The target is the bacterial sulfurtransferase TusA.

Target sequence: MKIDQTIDIEKEHRSMKIDQTIDCIGVFCPMPIIKTKLALDVMKSGEVLEILADDAGFEKDLPAWCSSSGEKFIEIKKEGSTIKGYVMKK

Starting antibody Fv, numbered sequentially along each chain: VH: EVQLVQSGAEVKKPGESLKISCKGSGYSFARYAIGWVRQMPGKGLEWMGIINPDFGLTRYSPSFQGQVTISADKSISTAYLQWSSLKASDTAMYYCARIGVEEEDLEVIDYWGQGTLVTVSS VL: QSVLTQPPSVSGAPGQRVTISCTGSSSKIGAGLDVHWYQQLPGTAPKLLIYGNNKRPSGVPDRFSGSKSGTSASLAITGLQSEDEADYYCQSDDKSVGWTVFGGGTKLTVL

The predicted pose of the binder on its target:
């Protein structure tokens, strides 16, 4: 039980430097994933990309694309209709 | 030079299957979405759907969902539009289209294929 | 209704100025969405004419221009030439259905 709380605390307190942000608000499938790939293509290994989107499919598409492409999925955060994706360049 | 070259005209009968192609050259094929546009004889342009050729992610307009299949093979820089059972009402010109502008990733068609005329008649 | 509205036809004499309107709703042009224009010469594929409301791709003459205000966009053609006789389509997104749409098209006749 304490180990689980330690893991959760480390995950919540993980300092994440955002190296690039791309705005995909109002952009429809499949364009947010294309723009994510293009942004990562010019980033260095270990850098973190933040993607802002409001296409409902993005929440499922981003982790699936990371699994397929080998880029490291970090998390999805939702703020109202905005979906914030976080991906680390591998 | 960016080019989208489509397969040749088709004459088919109702109930037959068909797969037409769109080969991209002169650019990194996997970096741009490919869309398909229908133009019925004497009519305007209609979006059919779009594909991310790198990942295979598709989106269809509501009128075409379940009516056609859009696919791609990025190893040969080719997108496809496919019917399992053609109808006479499928008679039209079909264009493939590259989505985007080199300096801006806008949802706009910057290059068009020459078109593939599909005629379906008994 | 998700269709962008264009006049079915417009005409002008050589050398004159014509405009083609493209009118949408608050879910389209009125939502701040960009408008793009395509020219389709008879018997040919369409080509991009104006993007991002008012930007010309390389090779498009500056006598073609675009603008946007409120729920309406406009394509202007000055110094009209016989080779401008074509169909013109506007395009924008429709946020109410999450999909992109074309206008119905406008046939330009050069008199």
């Amino acid at each position: 039980m304490k180990i689980d709380q330690t893991i959760d605390i480390e995950k919540e307190h993980r300092s994440m430097k955002i190296d690039q942000t791309i705005d995909c608000i109002g952009v429809f499938c499949p364009m947010p994933i294309i723009k994510t790939k293009l942004a990562l293509d010019v980033m260095k290994s270990g850098e973190v990309l933040e993607i802002l989107a409001d296409d409902a499919g993005f929440e499922k598409d981003l982790p699936a694309w990371c699994s397929s492409s080998g880029e490291k999925f970090i998390e999805i955060k939702k703020e109202g209709s905005t979906i914030k994706g976080y991906v680390m360049k591998k | 030079e960016v080019q989208l070259v489509q397969s040749g005209a088709e004459v088919k009968k109702p109930g037959e299957s068909l797969k037409i192609s769109c080969k991209g050259s002169g650019y990194s094929f996997a970096r741009y979405a490919i869309g398909w546009v229908r133009q019925m004889p004497g009519k305007g342009l209609e979006w059919m759907g779009i594909i991310n050729p790198d990942f295979g992610l598709t989106r269809y307009s509501p009128s075409f969902q379940g009516q056609v299949t859009i696919s791609a093979d990025k190893s040969i820089s080719t997108a496809y539009l496919q019917w399992s059972s053609l109808k006479a009402s499928d008679t039209a010109m079909y264009y493939c289209a590259r989505i985007g502008v080199e300096e801006e990733d806008l949802e706009v068609i910057d290059y068009w294929g020459q078109g593939t005329l599909v005629t379906v008649s008994s | 209704q998700s269709v962008l509205t264009q006049p079915p036809s417009v005409s002008g004499a050589p050398g004159q100025r014509v405009t083609i309107s493209c009118t949408g709703s608050s879910s389209k042009i009125g939502a701040g969405l960009d408008v793009h224009w395509y020219q389709q010469l008879p018997g040919t594929a369409p080509k991009l004419l104006i993007y991002g409301n008012n930007k010309r791709p390389s090779g498009v003459p500056d006598r073609f221009s675009g603008s946007k205000s409120g729920t309406s966009a406009s394509l202007a053609i000055t110094g009209l030439q016989s080779e401008d006789e074509a169909d013109y389509y506007c395009q924008s997104d429709d946020k109410s259905v999450g999909w992109t749409v074309f206008g119905g098209g406008t046939k330009l006749t050069v008199l």

All structures and binding outcomes described here are computed predictions, not measurements.

## Step 1: heavy-chain L106F and light-chain W99T

Heavy-chain L106F with light-chain W99T is expected to raise affinity for the target greatly. Heavy-chain position 106 has no persistent contact as either leucine or phenylalanine, and light-chain position 99 only grazes target Phe28 before and after. Elsewhere, light-chain Lys95 comes to rest against target Phe28, while heavy-chain Asp105 stops packing against target Lys35. These contacts do not explain so large a gain, and neither replacement can be credited alone. The double variant becomes the incumbent, the best design so far and the basis for the next step.

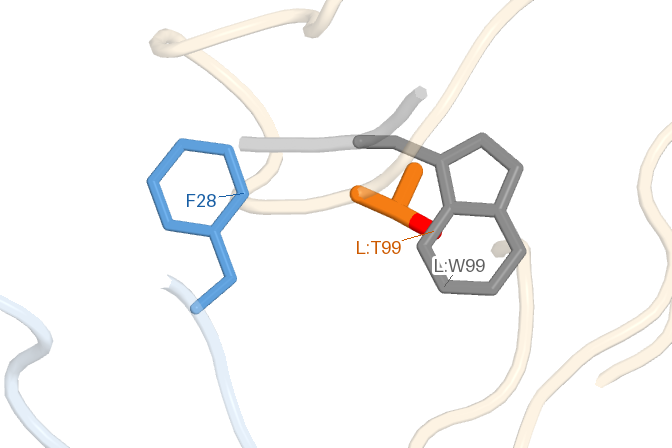
Light-chain W99T beside target Phe28, with the old side chain in gray, the new one in orange and the target in blue. Here and below, any dashes link polar atoms that lie close in one sampled model; the text counts only contacts that most of the models share.

## Step 2: light-chain D93N

Relative to the incumbent, light-chain D93N makes the antibody a better predicted binder. Asn93 keeps the aspartate's contact with target Phe28 and adds a hydrogen bond to the backbone of target Gly26. An amide can donate a hydrogen bond where a carboxylate cannot, which plausibly accounts for the gain. In the heavy chain, Val101 gains contact with target Ile34 and Leu38, and Arg31 loses both an unfavorable approach to target Lys37 and a salt bridge to target Asp41. The replacement is carried forward.

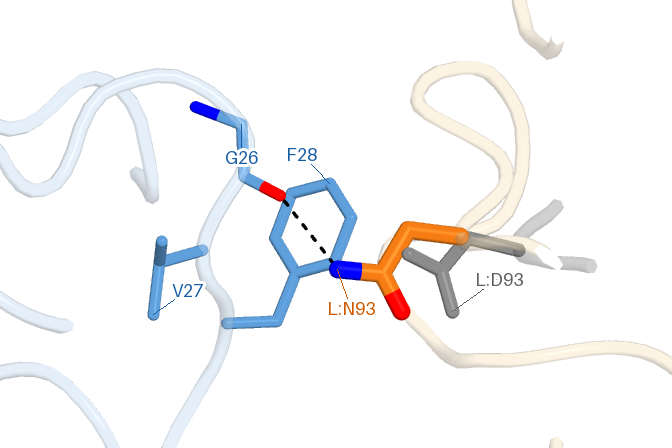
Light-chain D93N with target Gly26, Val27 and Phe28.

## Step 3: heavy-chain F55L and E102T, light-chain K95S

The predicted effect of heavy-chain F55L and E102T with light-chain K95S is a large drop in affinity. Heavy-chain Phe55 lies against target Ala64, Trp65 and Ser68, whereas the leucine, in a shifted pose, merely brushes target Ile22. Light-chain Ser95 loses the lysine's contact with target Phe28 and its salt bridge to target Asp54, and heavy-chain Thr102 only just reaches target Lys37. Losing two separate footholds probably unsettles the complex. The incumbent is retained.

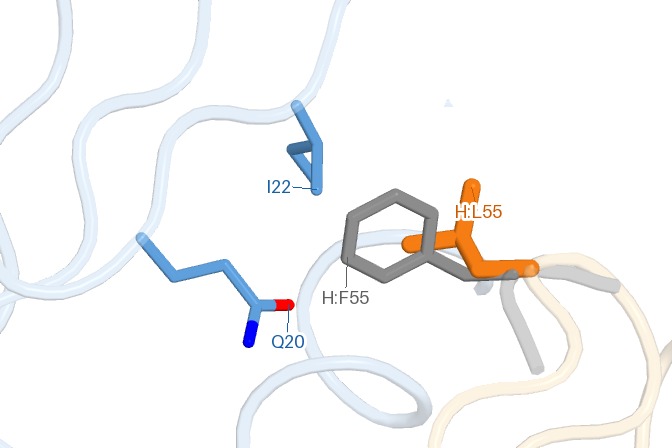
Heavy-chain F55L with target Gln20 and Ile22, the previous binder superimposed on the new pose.

## Step 4: heavy-chain I51W and L57R

Applied to the incumbent, heavy-chain I51W and L57R strongly disfavor predicted binding. Leu57 nestles among target Cys29, Pro30, Ile33 and Asp61, and arginine trades that broad fit for a salt bridge to Asp61. Ile51 skims target Pro30, while Trp51 has no lasting contact. Lost nonpolar packing is a likely cause, although the bulky tryptophan may also distort CDR-H2, where neighboring contacts rearrange. Neither replacement is kept.

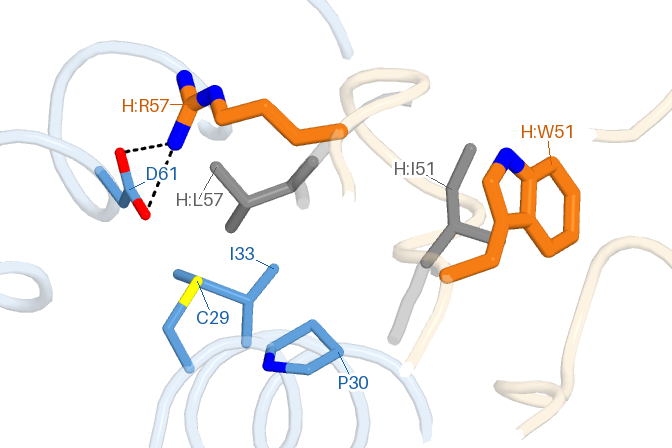
Heavy-chain L57R and I51W with target Cys29, Pro30, Ile33 and Asp61.

## Step 5: heavy-chain V101L

Heavy-chain V101L is expected to lower affinity for the target. Both side chains at this CDR-H3 position meet target Ile34 and Leu38, so the contacts do not explain the difference. The shorter valine may simply fit better against the helix, and it stays.

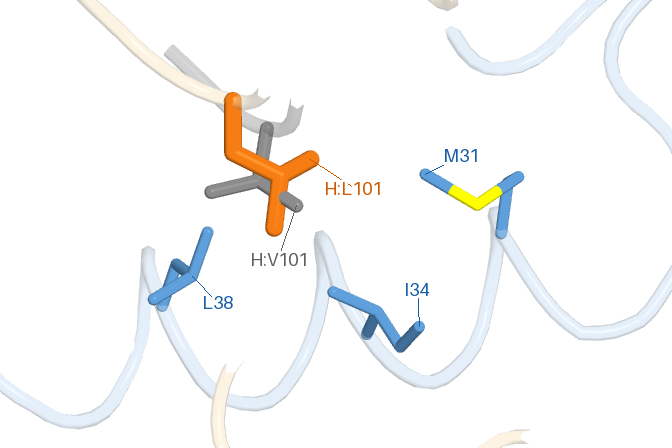
Heavy-chain V101L with target Met31, Ile34 and Leu38.

## Step 6: heavy-chain N52D

Relative to the incumbent, heavy-chain N52D gives a roughly equivalent predicted binder. Asp52 still sits against target Pro30 and Ile34 and adds a salt bridge to target Lys37. Other salt bridges appear, but heavy-chain Leu57, Val101 and Phe106 lose contact with target Ile33, Ile34 and Val27, respectively. The added charge pairing may be offset by the lost packing. The incumbent is unchanged.

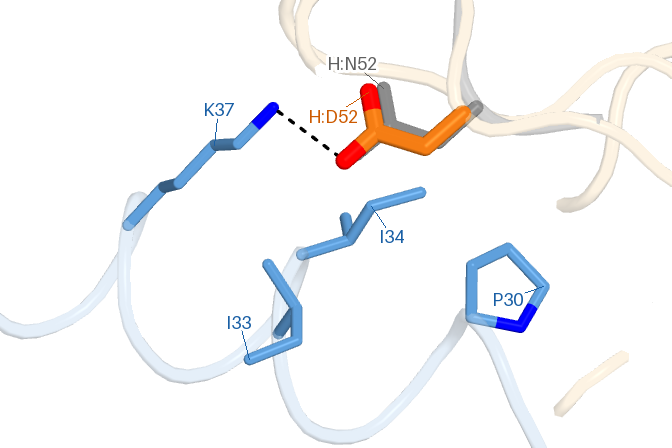
Heavy-chain N52D with target Pro30, Ile33, Ile34 and Lys37.

## Step 7: heavy-chain D54W and F55V

The computed effect of heavy-chain D54W and F55V is a steep fall in affinity. Trp54 gains packing against target Ile34 and Lys37, but Val55 reaches only target Trp65, giving up Ala64 and Ser68. Heavy-chain Leu57 also leaves target Cys29 and Pro30. Valine is probably too small to cover the helical patch, though the tryptophan may share the blame. Both replacements are dropped.

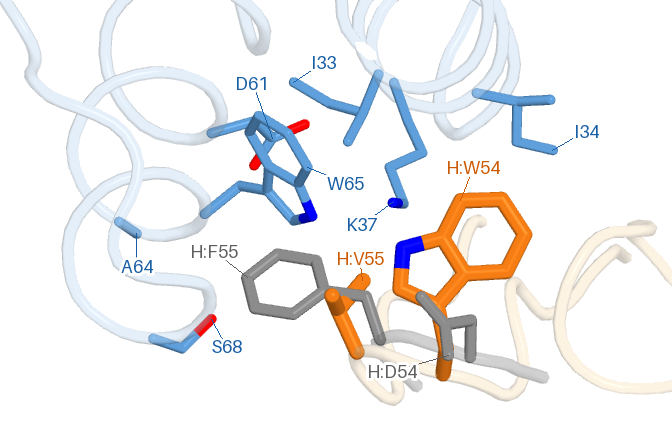
Heavy-chain F55V and D54W with target residues including Ile34, Lys37, Ala64, Trp65 and Ser68.

## Step 8: heavy-chain R31I and V101R, light-chain K95Q

Applied to the incumbent, heavy-chain R31I and V101R with light-chain K95Q disfavor modelled binding. Both heavy-chain positions keep contact with target Leu38, but Arg101 loses target Ile34 and brings a charge to a nonpolar surface. Light-chain Gln95 stays against target Phe28 without the salt bridge to target Asp54. Either loss could contribute, and the incumbent stands.

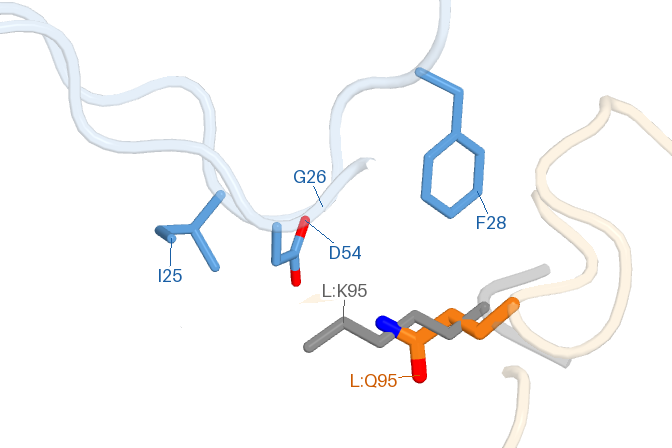
Light-chain K95Q with target Ile25, Gly26, Phe28 and Asp54.

## Step 9: heavy-chain F55M and F106D

Heavy-chain F55M and F106D are expected to lower affinity sharply. Met55 retains only target Trp65 of the phenylalanine's partners. In the incumbent, Phe106 lies across target Val27, Met31 and Lys35; aspartate keeps Val27 and forms a salt bridge to Lys35 but loses Met31. The new charge pair apparently cannot make up for removing both aromatic rings. Neither replacement is adopted.

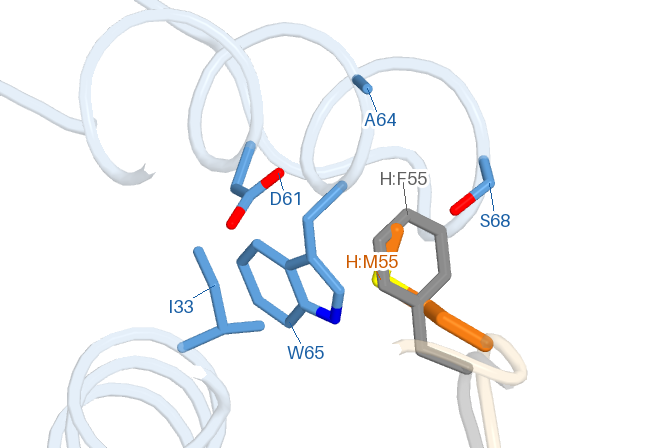
Heavy-chain F55M with target Ile33, Asp61, Ala64, Trp65 and Ser68.

## Step 10: light-chain G32K

Relative to the incumbent, light-chain G32K yields a binder of about equal predicted strength. The CDR-L1 glycine has no regular partner, whereas lysine forms a salt bridge to target Asp23 and leans on target Ile25. Such peripheral contacts may only repay the cost of ordering and partly desolvating a long side chain. Glycine is retained.

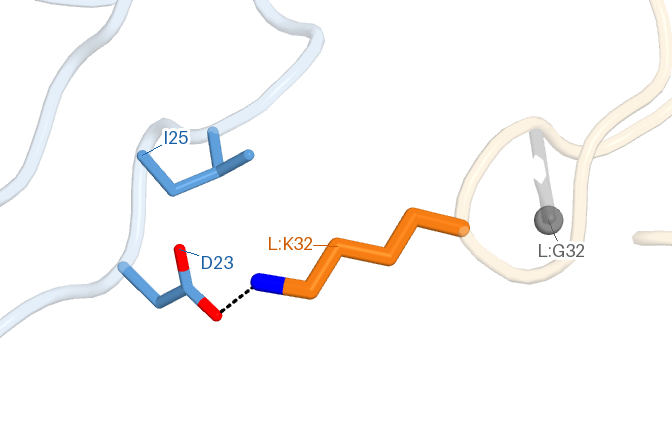
Light-chain G32K with target Asp23 and Ile25.

## Step 11: heavy-chain N52D, D105L and E107D

The predicted effect of heavy-chain N52D, D105L and E107D is a rise in affinity. Heavy-chain Asp52 and its neighbor Asp54 both gain salt bridges to target Lys37. Position 105 has no stable contact before or after, and the shorter Asp107 only grazes target Val27 and Met31, against which the glutamate rests. Because N52D alone is neutral in step 6, the gain seems to need one or both CDR-H3 replacements, for reasons the contacts do not reveal. All three enter the incumbent.

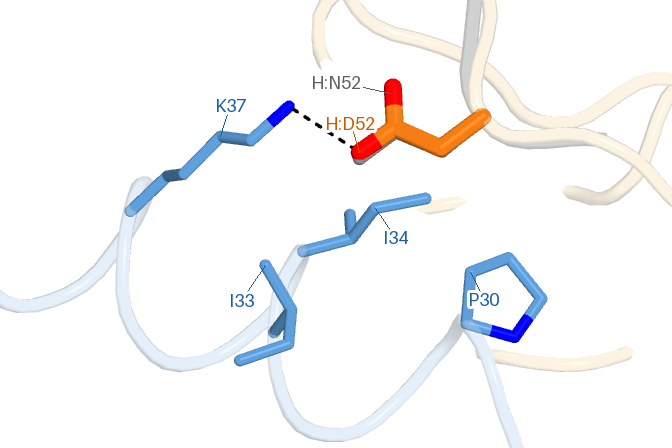
Heavy-chain N52D with target Pro30, Ile33, Ile34 and Lys37.

## Step 12: heavy-chain D54E and D107T, light-chain K95N

Applied to the incumbent, heavy-chain D54E and D107T with light-chain K95N disfavor predicted binding. Heavy-chain Glu54 preserves the salt bridge to target Lys37, and Thr107 settles against target Met31. Light-chain Asn95 keeps target Phe28 but loses the salt bridge to target Asp54. That is the most visible loss, although its effect is not isolated. The variant is set aside.

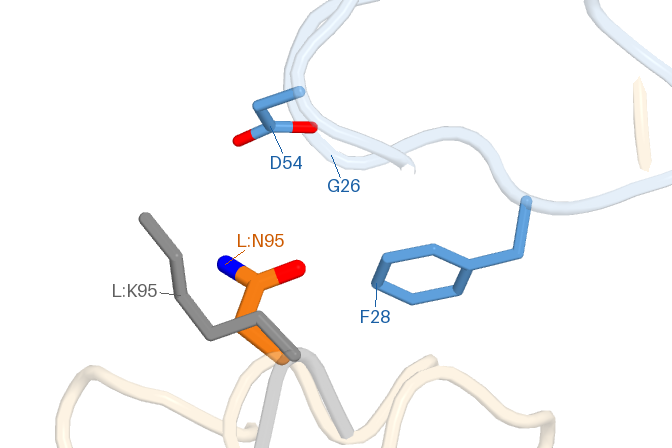
Light-chain K95N with target Gly26, Phe28 and Asp54.

## Step 13: heavy-chain R31N, I51Y and R59L

Heavy-chain R31N, I51Y and R59L are expected to lower affinity. The salt bridges from Arg31 to target Asp41 and from Arg59 to target Asp55 disappear, as does that from heavy-chain Asp52 to target Lys37. Leu59 still meets target Cys29, while Tyr51 makes no sustained contact. Reduced charge complementarity is a plausible cause. The incumbent remains.

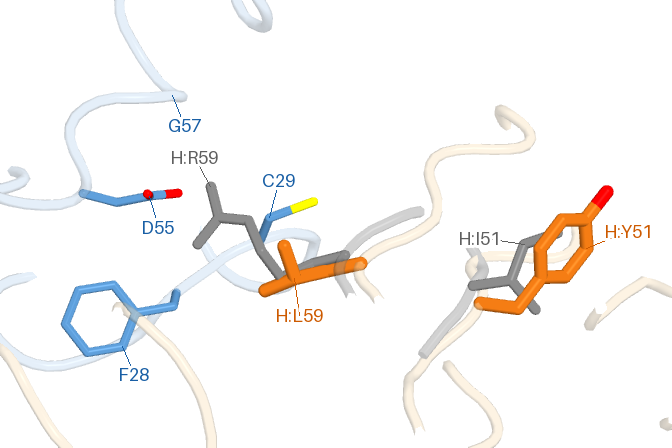
Heavy-chain R59L and I51Y with target Phe28, Cys29, Asp55 and Gly57.

## Step 14: heavy-chain R31I and R59Y

Relative to the incumbent, heavy-chain R31I and R59Y make a poorer predicted binder. Tyr59 lies against target Cys29 and Pro30 and hydrogen-bonds to target Asp61, and Ile31 lightly touches target Ile34 and Leu38. These contacts seem not to compensate for the lost salt bridges to target Asp55 and Asp41. Both arginines stay.

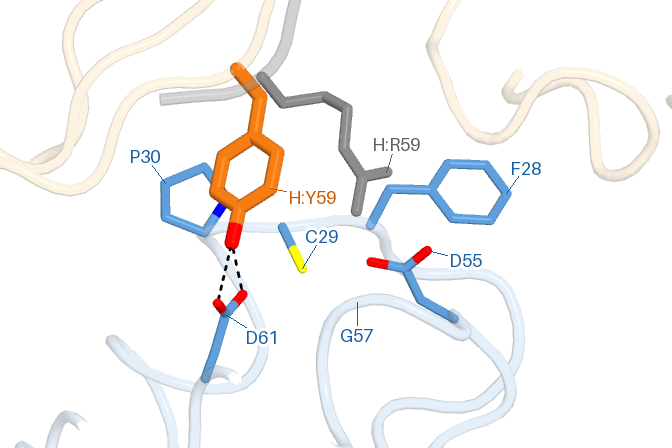
Heavy-chain R59Y with target residues including Cys29, Pro30, Asp55 and Asp61.

## Step 15: heavy-chain L57V and light-chain D94I

Heavy-chain L57V with light-chain D94I keeps computed affinity about unchanged. Heavy-chain Val57 holds target Cys29 and Pro30 but no longer reaches target Asp61, suggesting that the nonpolar contacts matter more. Light-chain position 94 only skims target Phe28 with either side chain. The pair is not carried forward.

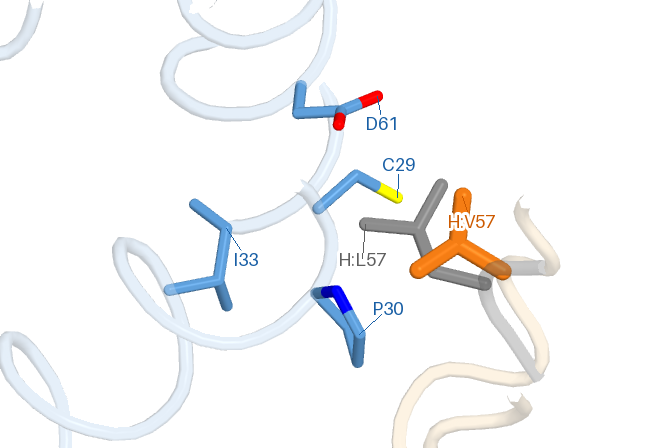
Heavy-chain L57V with target Cys29, Pro30, Ile33 and Asp61.

## Step 16: light-chain L33F

Applied to the incumbent, light-chain L33F is predicted to be roughly neutral for binding. Phe33 keeps the leucine's contact with target Gly26 and extends to target Phe28, while light-chain Lys95 loses both that phenylalanine and its salt bridge to target Asp54. One set of contacts appears to substitute for the other. Leucine is retained.

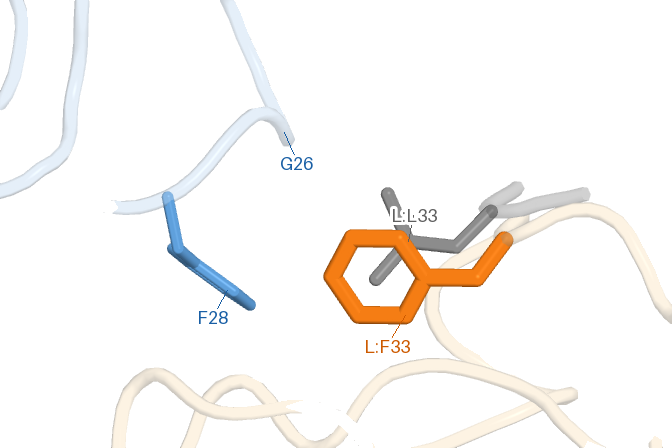
Light-chain L33F with target Gly26 and Phe28.

## Step 17: heavy-chain R31V

Heavy-chain R31V is expected to leave affinity essentially intact. Valine gives up the salt bridge to target Asp41 and only brushes target Ile34 and Leu38. This CDR-H1 charge pair therefore looks dispensable, which points to heavy-chain Arg59 as the more important of the arginines removed in steps 13 and 14. The incumbent is unchanged.

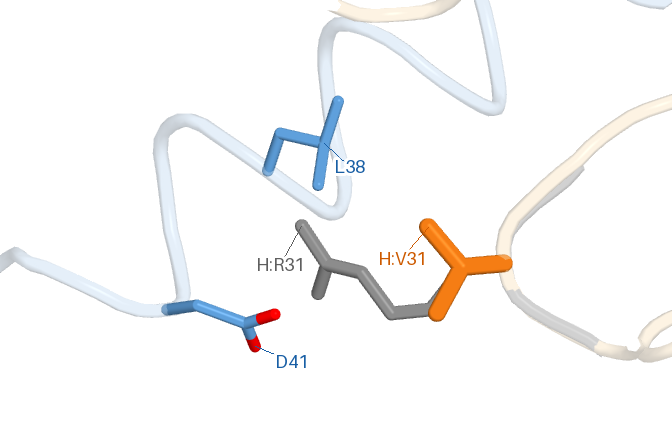
Heavy-chain R31V with target Leu38 and Asp41.

## Step 18: heavy-chain F55Y

Relative to the incumbent, heavy-chain F55Y makes an approximately equivalent predicted binder. Tyrosine still covers target Trp65 and Ser68, and it exchanges packing on target Ala64 for hydrogen bonds to the backbone of Ala64 and Trp65. The aromatic ring seems to be what counts, with no net benefit from the added bonds. Phenylalanine stays.

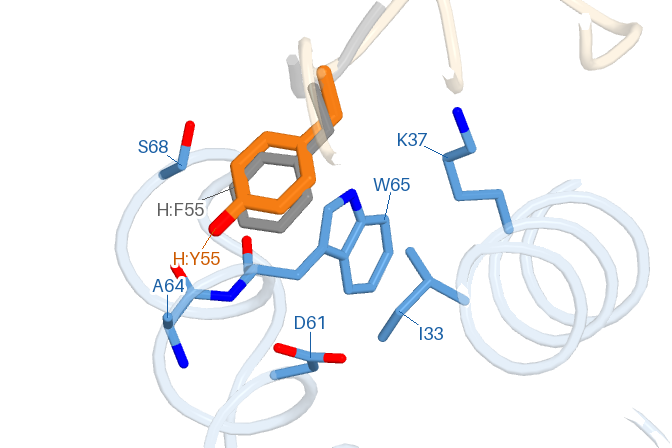
Heavy-chain F55Y with target residues including Ala64, Trp65 and Ser68.

## Final design and target preferences

The best design carries heavy-chain N52D, D105L, L106F and E107D with light-chain D93N and W99T. It is predicted to bind far better than the starting antibody, and its interface is modelled with confidence.

Final sequence: VH: EVQLVQSGAEVKKPGESLKISCKGSGYSFARYAIGWVRQMPGKGLEWMGIIDPDFGLTRYSPSFQGQVTISADKSISTAYLQWSSLKASDTAMYYCARIGVEEELFDVIDYWGQGTLVTVSS VL: QSVLTQPPSVSGAPGQRVTISCTGSSSKIGAGLDVHWYQQLPGTAPKLLIYGNNKRPSGVPDRFSGSKSGTSASLAITGLQSEDEADYYCQSNDKSVGTTVFGGGTKLTVL

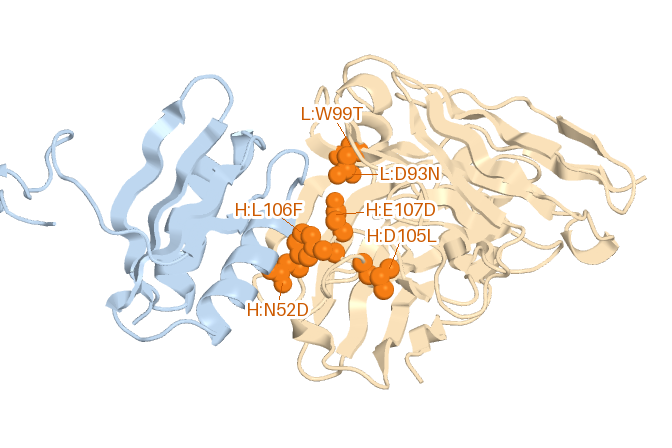
The whole final complex, with the target in pale blue, the binder in pale orange and side chains that differ from the start as orange spheres.

The predictions favor a nonpolar heavy-chain core. Position 55 suits phenylalanine or tyrosine against the target helix around Trp65, and position 57 suits leucine or valine over target Cys29 and Pro30. Valine is preferred at 101, beside target Leu38. Phenylalanine at 106 covers target Met31 and Lys35, although its contribution is never isolated.

Around this core, the predictions favor specific polar partners. The clearest is light-chain Asn93, bonded to the backbone of target Gly26. Combined replacements also support positive charges at heavy-chain 59 and light-chain 95, facing target Asp55 and Asp54, though the latter bridge can be traded for other packing. Acidic residues at heavy-chain 52 and 54 complement target Lys37, but N52D brings no predicted gain alone.

The predictions argue against nonaromatic residues at heavy-chain 55, arginine at 57, larger side chains at 101 and bulky aromatics at 51. Of these, only V101L is tested alone. An added salt bridge is no assurance of better predicted binding, particularly when it costs nonpolar packing.